# Side-chain replacements in a nanobody against a DUF433 domain-containing protein

The target was a DUF433 domain-containing protein from unclassified Cyanobacteriota.

Target sequence: MQPFTRITCDSEFMAGKPCIRHLPITVETIISMMASHYSTAEIRQTYPELEEADFKEVIAYAKWRIQETNPIDIGNKKVEKICESAT

Starting nanobody, numbered sequentially along the chain: QVQLVESGGGLVQAGGSLRLSCAASESISSFDMMGWFRQAPGPEREFVATIEISSGATYYRNSVKGRFTISRDNAKNTVYLQMNNMKPEDTAVYYCAAIRRDSGFPFLLRIYWGQGTQVTVSS

Computed backbone of the complex, before any changes:
Amino acid sequence: MQPFTRITCDSEFMAGKPCIRHLPITVETIISMMASHYSTAEIRQTYPELEEADFKEVIAYAKWRIQETNPIDIGNKKVEKICESAT
Amino acid sequence: QVQLVESGGGLVQAGGSLRLSCAASESISSFDMMGWFRQAPGPEREFVATIEISSGATYYRNSVKGRFTISRDNAKNTVYLQMNNMKPEDTAVYYCAAIRRDSGFPFLLRIYWGQGTQVTVSS
Repeated sequence: MQPFTRITCDSEFMAGKPCIRHLPITVETIISMMASHYSTAEIRQTYPELEEADFKEVIAYAKWRIQETNPIDIGNKKVEKICESAT
Repeated sequence: QVQLVESGGGLVQAGGSLRLSCAASESISSFDMMGWFRQAPGPEREFVATIEISSGATYYRNSVKGRFTISRDNAKNTVYLQMNNMKPEDTAVYYCAAIRRDSGFPFLLRIYWGQGTQVTVSS
């Protein structure tokens, strides 16, 4: 089941890319801005719609995606994938 | 500065139709995408329909497919939302959005919002 309440994946929206709460703001964009040394305050100047909890979930989502290398090795049936990777 | 002006909102009876317009202050060909979002009483604004300006490709949330049609008129710098067979659940403030990739930071999408137009569907 979906562990993230603020990350939206919809094949009909933004080419299925993970977005923040159905806004046209992608997880990829936020991560790229962080990697370019933008603070959360600076990112919120660009996207005033963003909330502090959104940044926490973006980081957790990115970490979760990096760790998802073998979805079956946990034992029982795996949790349903919440988003497909954007290409 | 990009400005978007919505019009066409109002009161309609269930089963009726409305057409929303969004006039842009500059050529819409300068945008990658335009679309409509809506916000009912509650915390979340939700996607309704988008159009890729260069290709003309259109996308809809599942609950409005077959009832709503997004279109554009490049000569008038305007995007439209034709809403047919309206339901009380469609009651919301409808916002026009225009989206353009930043030239200096290509993963960054600049989002321009209109001020919104109220749509109310009575039963």

All structures and outcomes described here were computed predictions, not experimental measurements.

## 1. Leu108Ile

In the starting design, the initial reference, CDR3 residue Leu108 lay against target Met33, Thr46 and Tyr47. With Leu108Ile, the binder ended up with better predicted binding, and this candidate became the reference. Ile108 retained only the contact with target Met33, so added contact did not explain the gain. Its β-branched side chain may have suited the local loop conformation better.

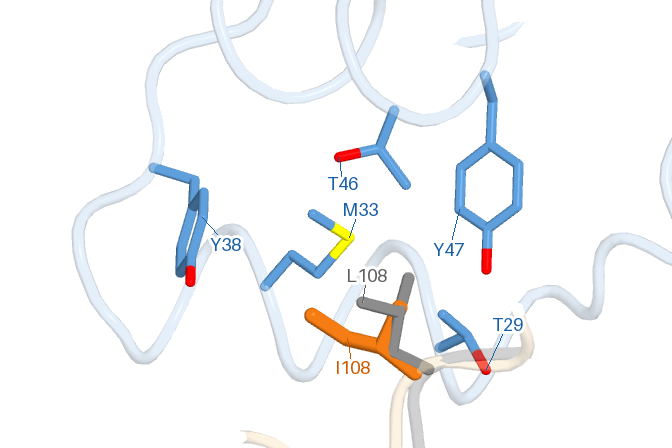
Leu108Ile, with the old side chain in gray, the new one in orange, and target residues including Met33, Thr46 and Tyr47 in blue. In every panel, a dashed line is a polar contact in that particular model; the text counts only contacts that most of the models share.

## 2. Tyr59Phe and Ile111Leu

Binder Tyr59, in CDR2, contacted target Glu12, while Ile111, in CDR3, met target Pro24, Ile25 and Tyr47. In a word, predicted binding with Tyr59Phe and Ile111Leu was worse, and the reference stood. Phe59 still reached Glu12 and binder Ile99 gained target Met14, but Leu111 lost Tyr47. The altered branching may have loosened the fit, although the missing hydroxyl at position 59 could also have mattered.

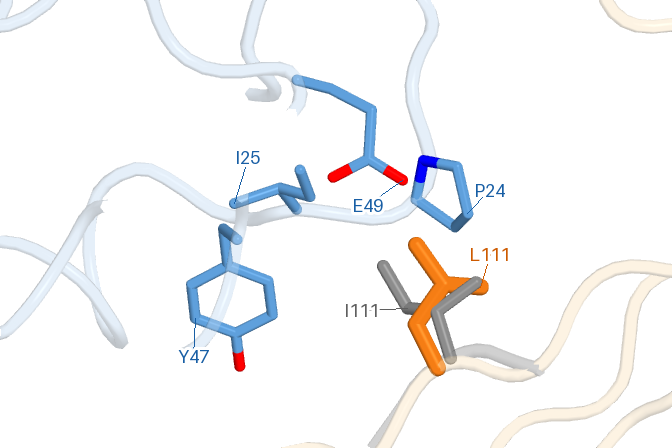
Ile111Leu with target Pro24, Ile25, Tyr47 and Glu49.

## 3. Arg110Tyr

Arg110, in CDR3, only grazed target Thr46. When Arg110Tyr was introduced, the modelled complex was far weaker, and the candidate was dropped. Tyr110 made fuller contact with Thr46, so the contacts did not account for the loss. Arginine's charge or flexibility may have been useful here.

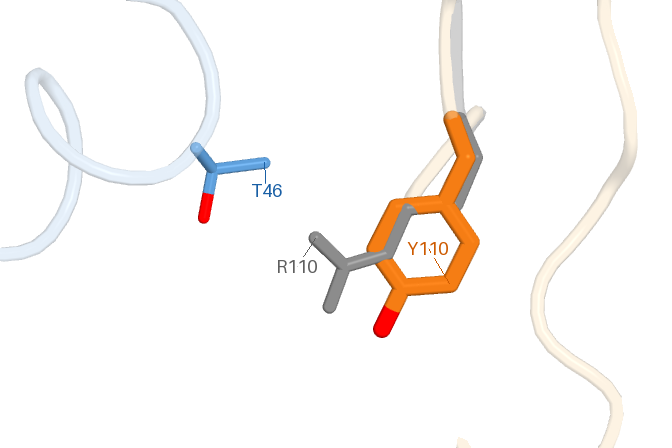
Arg110Tyr with target Thr46.

## 4. Ile111Thr

Ile111Thr placed a smaller, polar side chain where the binder met target Pro24, Ile25 and Tyr47. After this replacement, predicted affinity was much lower, and Ile111 was kept. The candidate could not be placed reliably on the target, leaving its contacts unknown. Threonine preserves β-branching, but its hydroxyl was probably ill suited to this hydrophobic patch.

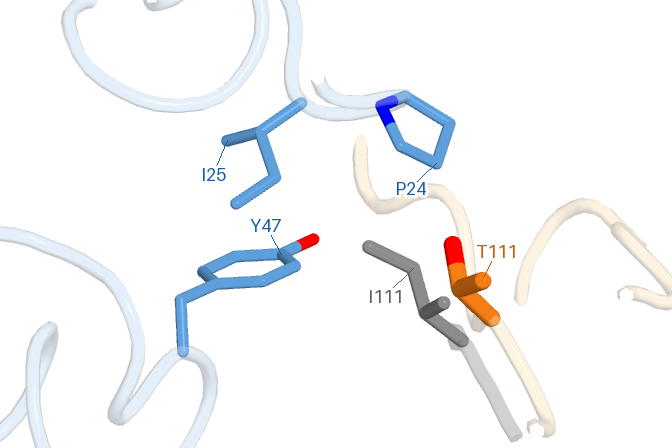
Ile111Thr with target Pro24, Ile25 and Tyr47.

## 5. Phe107Leu and Ile108Trp

In CDR3, Phe107 formed a backbone hydrogen bond with target Thr29 and rested against target Ser32 and Met33; Ile108 touched the same methionine. As a result of Phe107Leu and Ile108Trp, computed affinity decreased sharply, and neither was retained. Leu107 kept the hydrogen bond and Ser32 but lost the methionine, which Trp108 still touched. Binder Phe47 gained target His22. Reduced reach at 107, excess bulk at 108, or both may have been responsible.

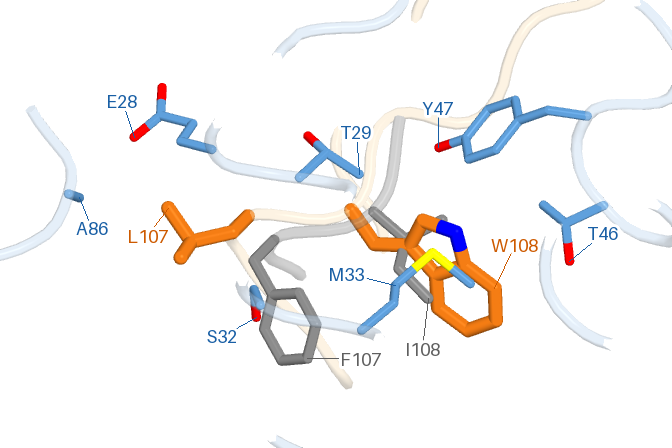
Phe107Leu and Ile108Trp with target residues including Thr29, Ser32, Met33 and Tyr47.

## 6. Met33Gln and Ile99Leu

The binder's own Met33, in CDR1, contacted target Met14, and Ile99, in CDR3, contacted target Pro24. Following Met33Gln and Ile99Leu, the nanobody was predicted to bind more strongly, and both joined Ile108 in the reference. Gln33 had no persistent partner on the target, while Leu99 stayed against Pro24. Glutamine may have tolerated solvent exposure better, or leucine may have fitted the proline ring better; their contributions were not separated.

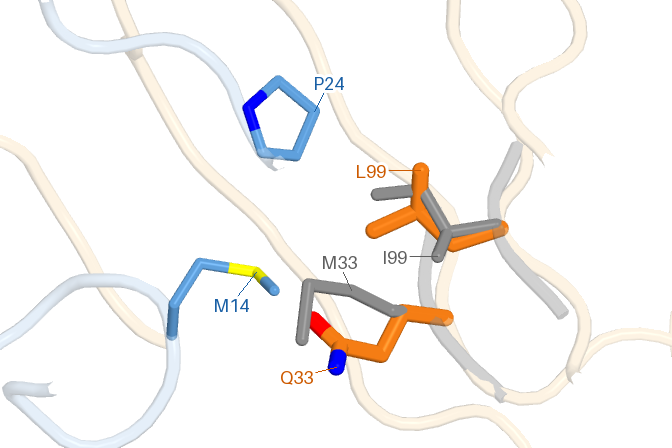
Binder replacements Met33Gln and Ile99Leu with target Met14 and Pro24.

## 7. Tyr59Phe and Ile111Leu

This pair was applied to the new reference, in which Tyr59 only brushed target Glu12 and Ile111 still met target Pro24, Ile25 and Tyr47. The binder ended up with worse predicted binding, and the pair was set aside. Phe59 remained marginal at Glu12, and Leu111 again lost Tyr47. As in candidate 2, a poorer fit at 111 was plausible but not isolated.

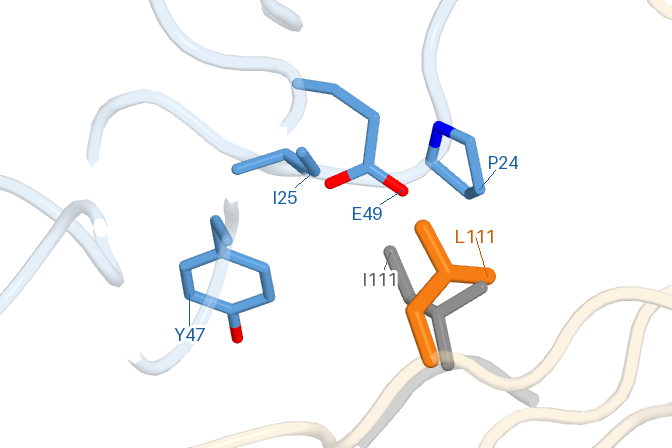
Ile111Leu beside target Pro24, Ile25, Tyr47 and Glu49.

## 8. Leu99Ile and Phe107Trp

Leu99Ile restored the original residue beside target Pro24, while Phe107Trp enlarged the ring lying against target Ser32 and Met33. In short, predicted binding was far worse, and the reference was unchanged. Ile99 kept Pro24, and Trp107 kept Ser32 and the backbone bond to target Thr29 but lost the methionine. The larger indole may have fitted this helical surface poorly, with a possible further cost from the reversion.

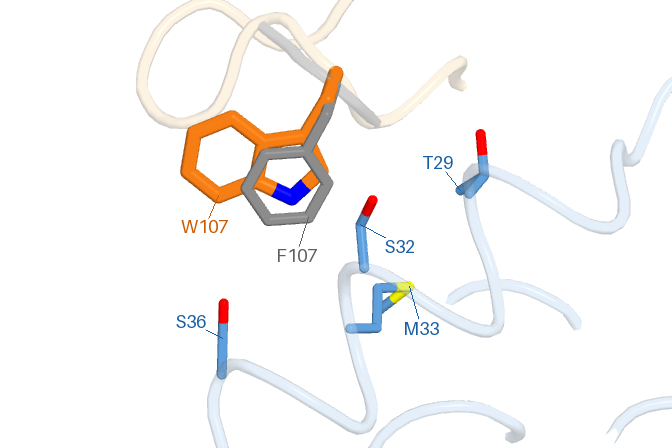
Phe107Trp with target Thr29, Ser32, Met33 and Ser36.

## 9. Ile108Leu and Ile111Leu

Binder Ile108 touched target Met33, and Ile111 covered target Pro24, Ile25 and Tyr47. When both were replaced by leucine, the modelled complex was much weaker, so the isoleucines stayed. All those contacts persisted, Leu108 added target Thr46 and Tyr47, and binder Leu99 reached target Met14. Lost contact therefore could not explain the result, which suggested that isoleucine's shape or conformational preference mattered at one or both positions.

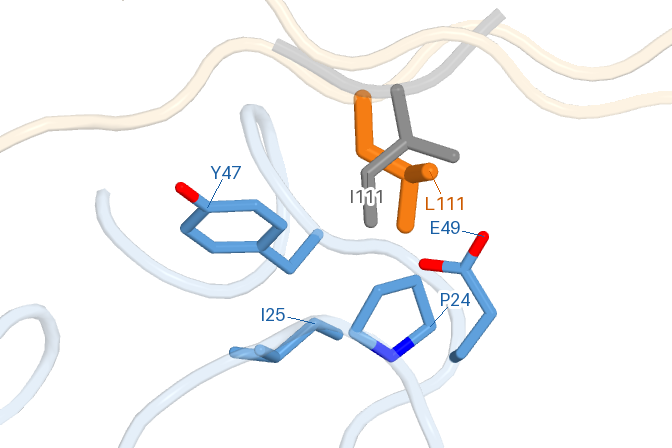
Ile111Leu near target Pro24, Ile25, Tyr47 and Glu49.

## 10. Gln33Met and Ile108Leu

These replacements reverted binder Gln33, which lacked a stable target contact, and Ile108, which touched target Met33. After Gln33Met and Ile108Leu, expected affinity was far lower, and the candidate was discarded. The restored binder methionine only skimmed target Met14. Leu108 lay against target Thr46 and Tyr47, and both it and binder Phe107 lost target Met33. Disengagement from that residue may have contributed, although candidate 1 had favored isoleucine even when leucine reached it.

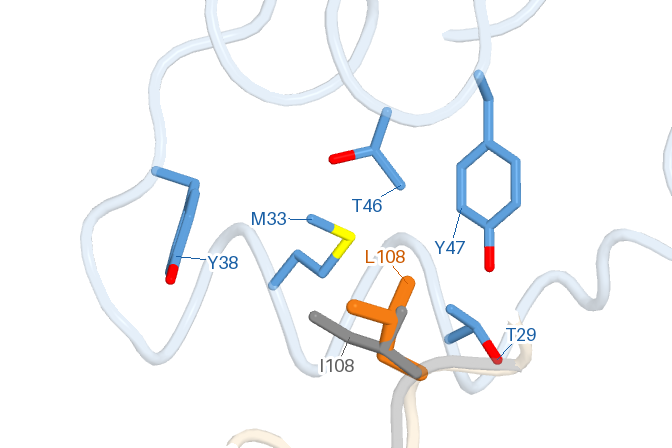
Ile108Leu with target Thr29, Met33, Tyr38, Thr46 and Tyr47.

## 11. Phe107Trp and Leu109Tyr

Phe107 lay against target Ser32 and Met33, while Leu109, also in CDR3, contacted target Met14 and formed a backbone hydrogen bond with target Tyr47. As a result of Phe107Trp and Leu109Tyr, predicted affinity fell steeply, and the reference stood. Both positions kept their backbone bonds but lost their methionine contacts, a plausible cause of the decline. Elsewhere, binder Leu99 gained target Met14, Trp113 gained target Leu23, and Glu44 lost its packing against target Arg21.

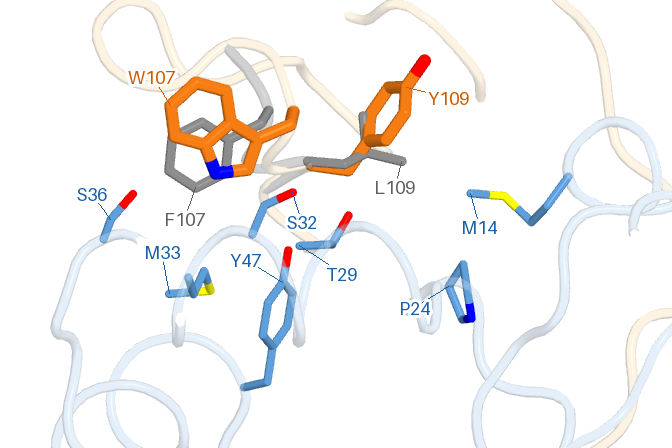
Phe107Trp and Leu109Tyr with target residues including Met14, Ser32, Met33 and Tyr47.

## 12. Phe107Tyr and Leu109Met

Phe107Tyr added a hydroxyl to the ring beside target Ser32 and Met33, and Leu109Met put a more flexible chain beside target Met14. Following these replacements, the nanobody was predicted to bind more weakly, and neither was adopted. The backbone bonds and Ser32 contact survived, but these positions again lost both target methionines. Backbone pairing apparently did not compensate for poorer side-chain packing.

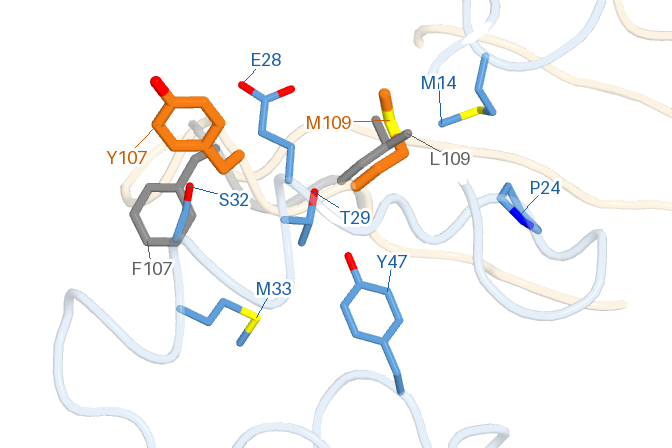
Phe107Tyr and Leu109Met with target residues including Met14, Thr29, Met33 and Tyr47.

## 13. Ile111Trp

Ile111Trp introduced a bulky aromatic group where isoleucine met target Pro24, Ile25 and Tyr47. The binder ended up far worse in predicted binding, and Ile111 remained. No dependable binding arrangement emerged. The indole was probably too large for the site, suggesting that hydrophobicity alone was insufficient.

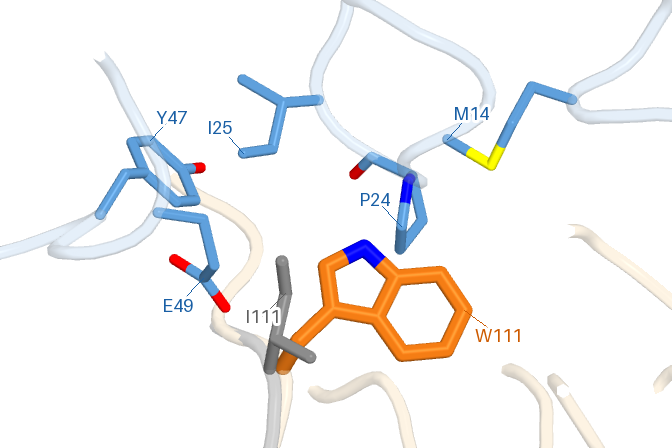
Ile111Trp, overlaid on the reference pose, with target Met14, Pro24, Ile25, Tyr47 and Glu49.

## 14. Phe105Leu

Phe105, in CDR3, made only glancing contact with target Tyr38. In a word, the predicted effect of Phe105Leu was neutral, and the reference was retained. Leu105 settled more fully against Tyr38 without evident benefit, suggesting that this position did not require an aromatic ring.

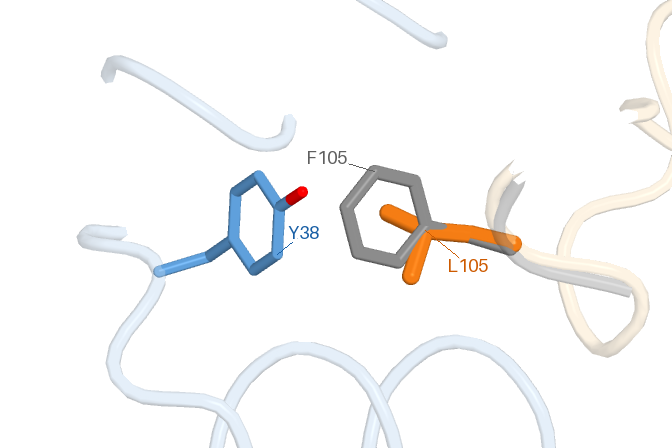
Phe105Leu with target Tyr38.

## 15. Phe105Tyr

Phe105Tyr added a hydroxyl to the same ring at the edge of target Tyr38. When it was introduced, the modelled complex was about as tight as before, and Phe105 was kept. Tyr105 likewise only brushed Tyr38, consistent with a tolerant, peripheral position.

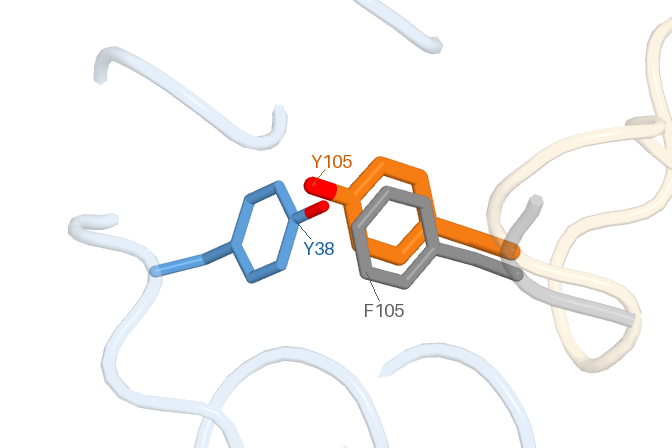
Phe105Tyr with target Tyr38.

## 16. Glu52Asp and Arg110Pro

Glu52, in CDR2, had no consistent contact with the target, and Arg110 lightly touched target Thr46. After Glu52Asp and Arg110Pro, computed affinity was much lower, and both were rejected. Asp52 remained unengaged and Pro110 grazed target Tyr47, while binder Leu99 and Trp113 gained target Met14 and Leu23, respectively. These contacts did not explain the loss. Proline may have strained CDR3 or removed a useful charge, though an effect of Asp52 could not be excluded.

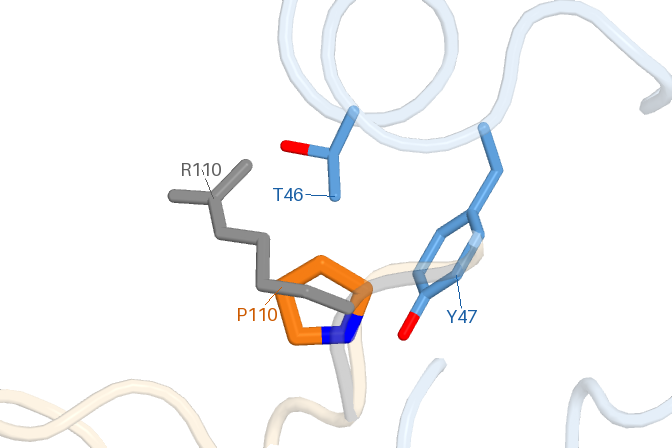
Arg110Pro with target Thr46 and Tyr47.

## 17. Ile111Val

Ile111Val removed one carbon from the side chain spanning target Pro24, Ile25 and Tyr47. As a result, predicted affinity decreased, and the reference was unchanged. Val111 reached only Pro24. Although hydrophobic and β-branched, valine was probably too short to cover the patch.

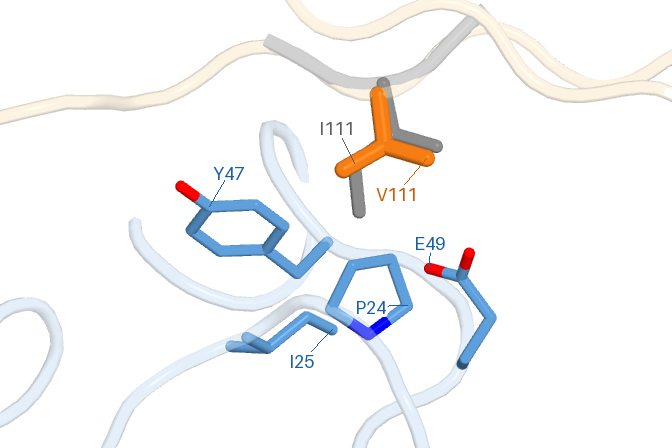
Ile111Val with target Pro24, Ile25, Tyr47 and Glu49.

## 18. Phe107Tyr and Arg110Asn

Binder Phe107 contacted target Thr29, Ser32 and Met33, while Arg110 skimmed target Thr46. Following Phe107Tyr and Arg110Asn, the nanobody was expected to bind more weakly, and the candidate was not kept. Tyr107 preserved those contacts and added a hydrogen bond to target Ser36, and Asn110 still grazed Thr46. However, framework Glu44 lost its salt bridge with target Arg21. That loss, or the removal of binder Arg110, may have outweighed the new bond.

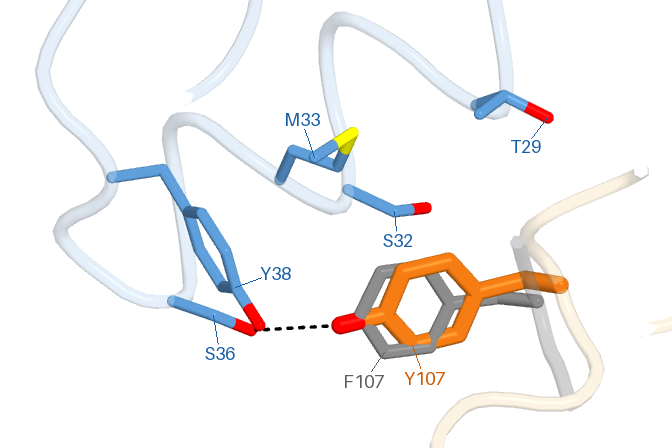
Phe107Tyr with target Thr29, Ser32, Met33, Ser36 and Tyr38.

## Final design and target preferences

The best design was candidate 6, carrying Met33Gln, Ile99Leu and Leu108Ile. Its predicted binding was far better than that of the starting nanobody, and its interface was modelled with moderate confidence.

Final sequence: QVQLVESGGGLVQAGGSLRLSCAASESISSFDQMGWFRQAPGPEREFVATIEISSGATYYRNSVKGRFTISRDNAKNTVYLQMNNMKPEDTAVYYCAALRRDSGFPFILRIYWGQGTQVTVSS

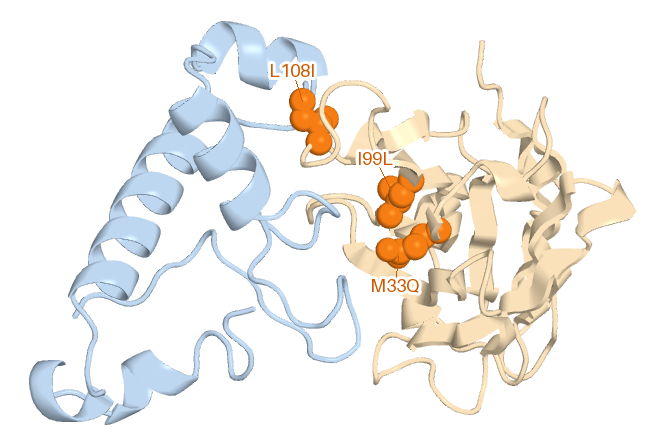
The final complex, with the target in pale blue, the binder in pale orange and side chains differing from the start as orange spheres.

The predictions favored a closely fitted, hydrophobic CDR3. Phe107 and Ile108 covered target Met33, Leu109 met target Met14, Leu99 met target Pro24, and Ile111 spanned target Pro24, Ile25 and Tyr47. Backbone hydrogen bonds linked positions 107 and 109 to target Thr29 and Tyr47. Framework residues, which were not varied, completed the interface: aromatic Phe37, Phe47 and Trp113 lay across target Glu12, Phe13 and Pro24, with Trp113 also hydrogen bonding to target Glu49, while Glu44 and Lys65 formed salt bridges with target Arg21 and Glu12.

Single replacements supported isoleucine at 108 and 111 and arginine at 110, whereas position 105 tolerated leucine or tyrosine. Support for Gln33, Leu99, Phe107 and Leu109 came only from paired replacements. The predictions disfavored shorter, polar or much larger side chains at 111, and every candidate that introduced tryptophan or tyrosine at positions 107 to 111. Side-chain shape appeared to matter more than additional contact with the target.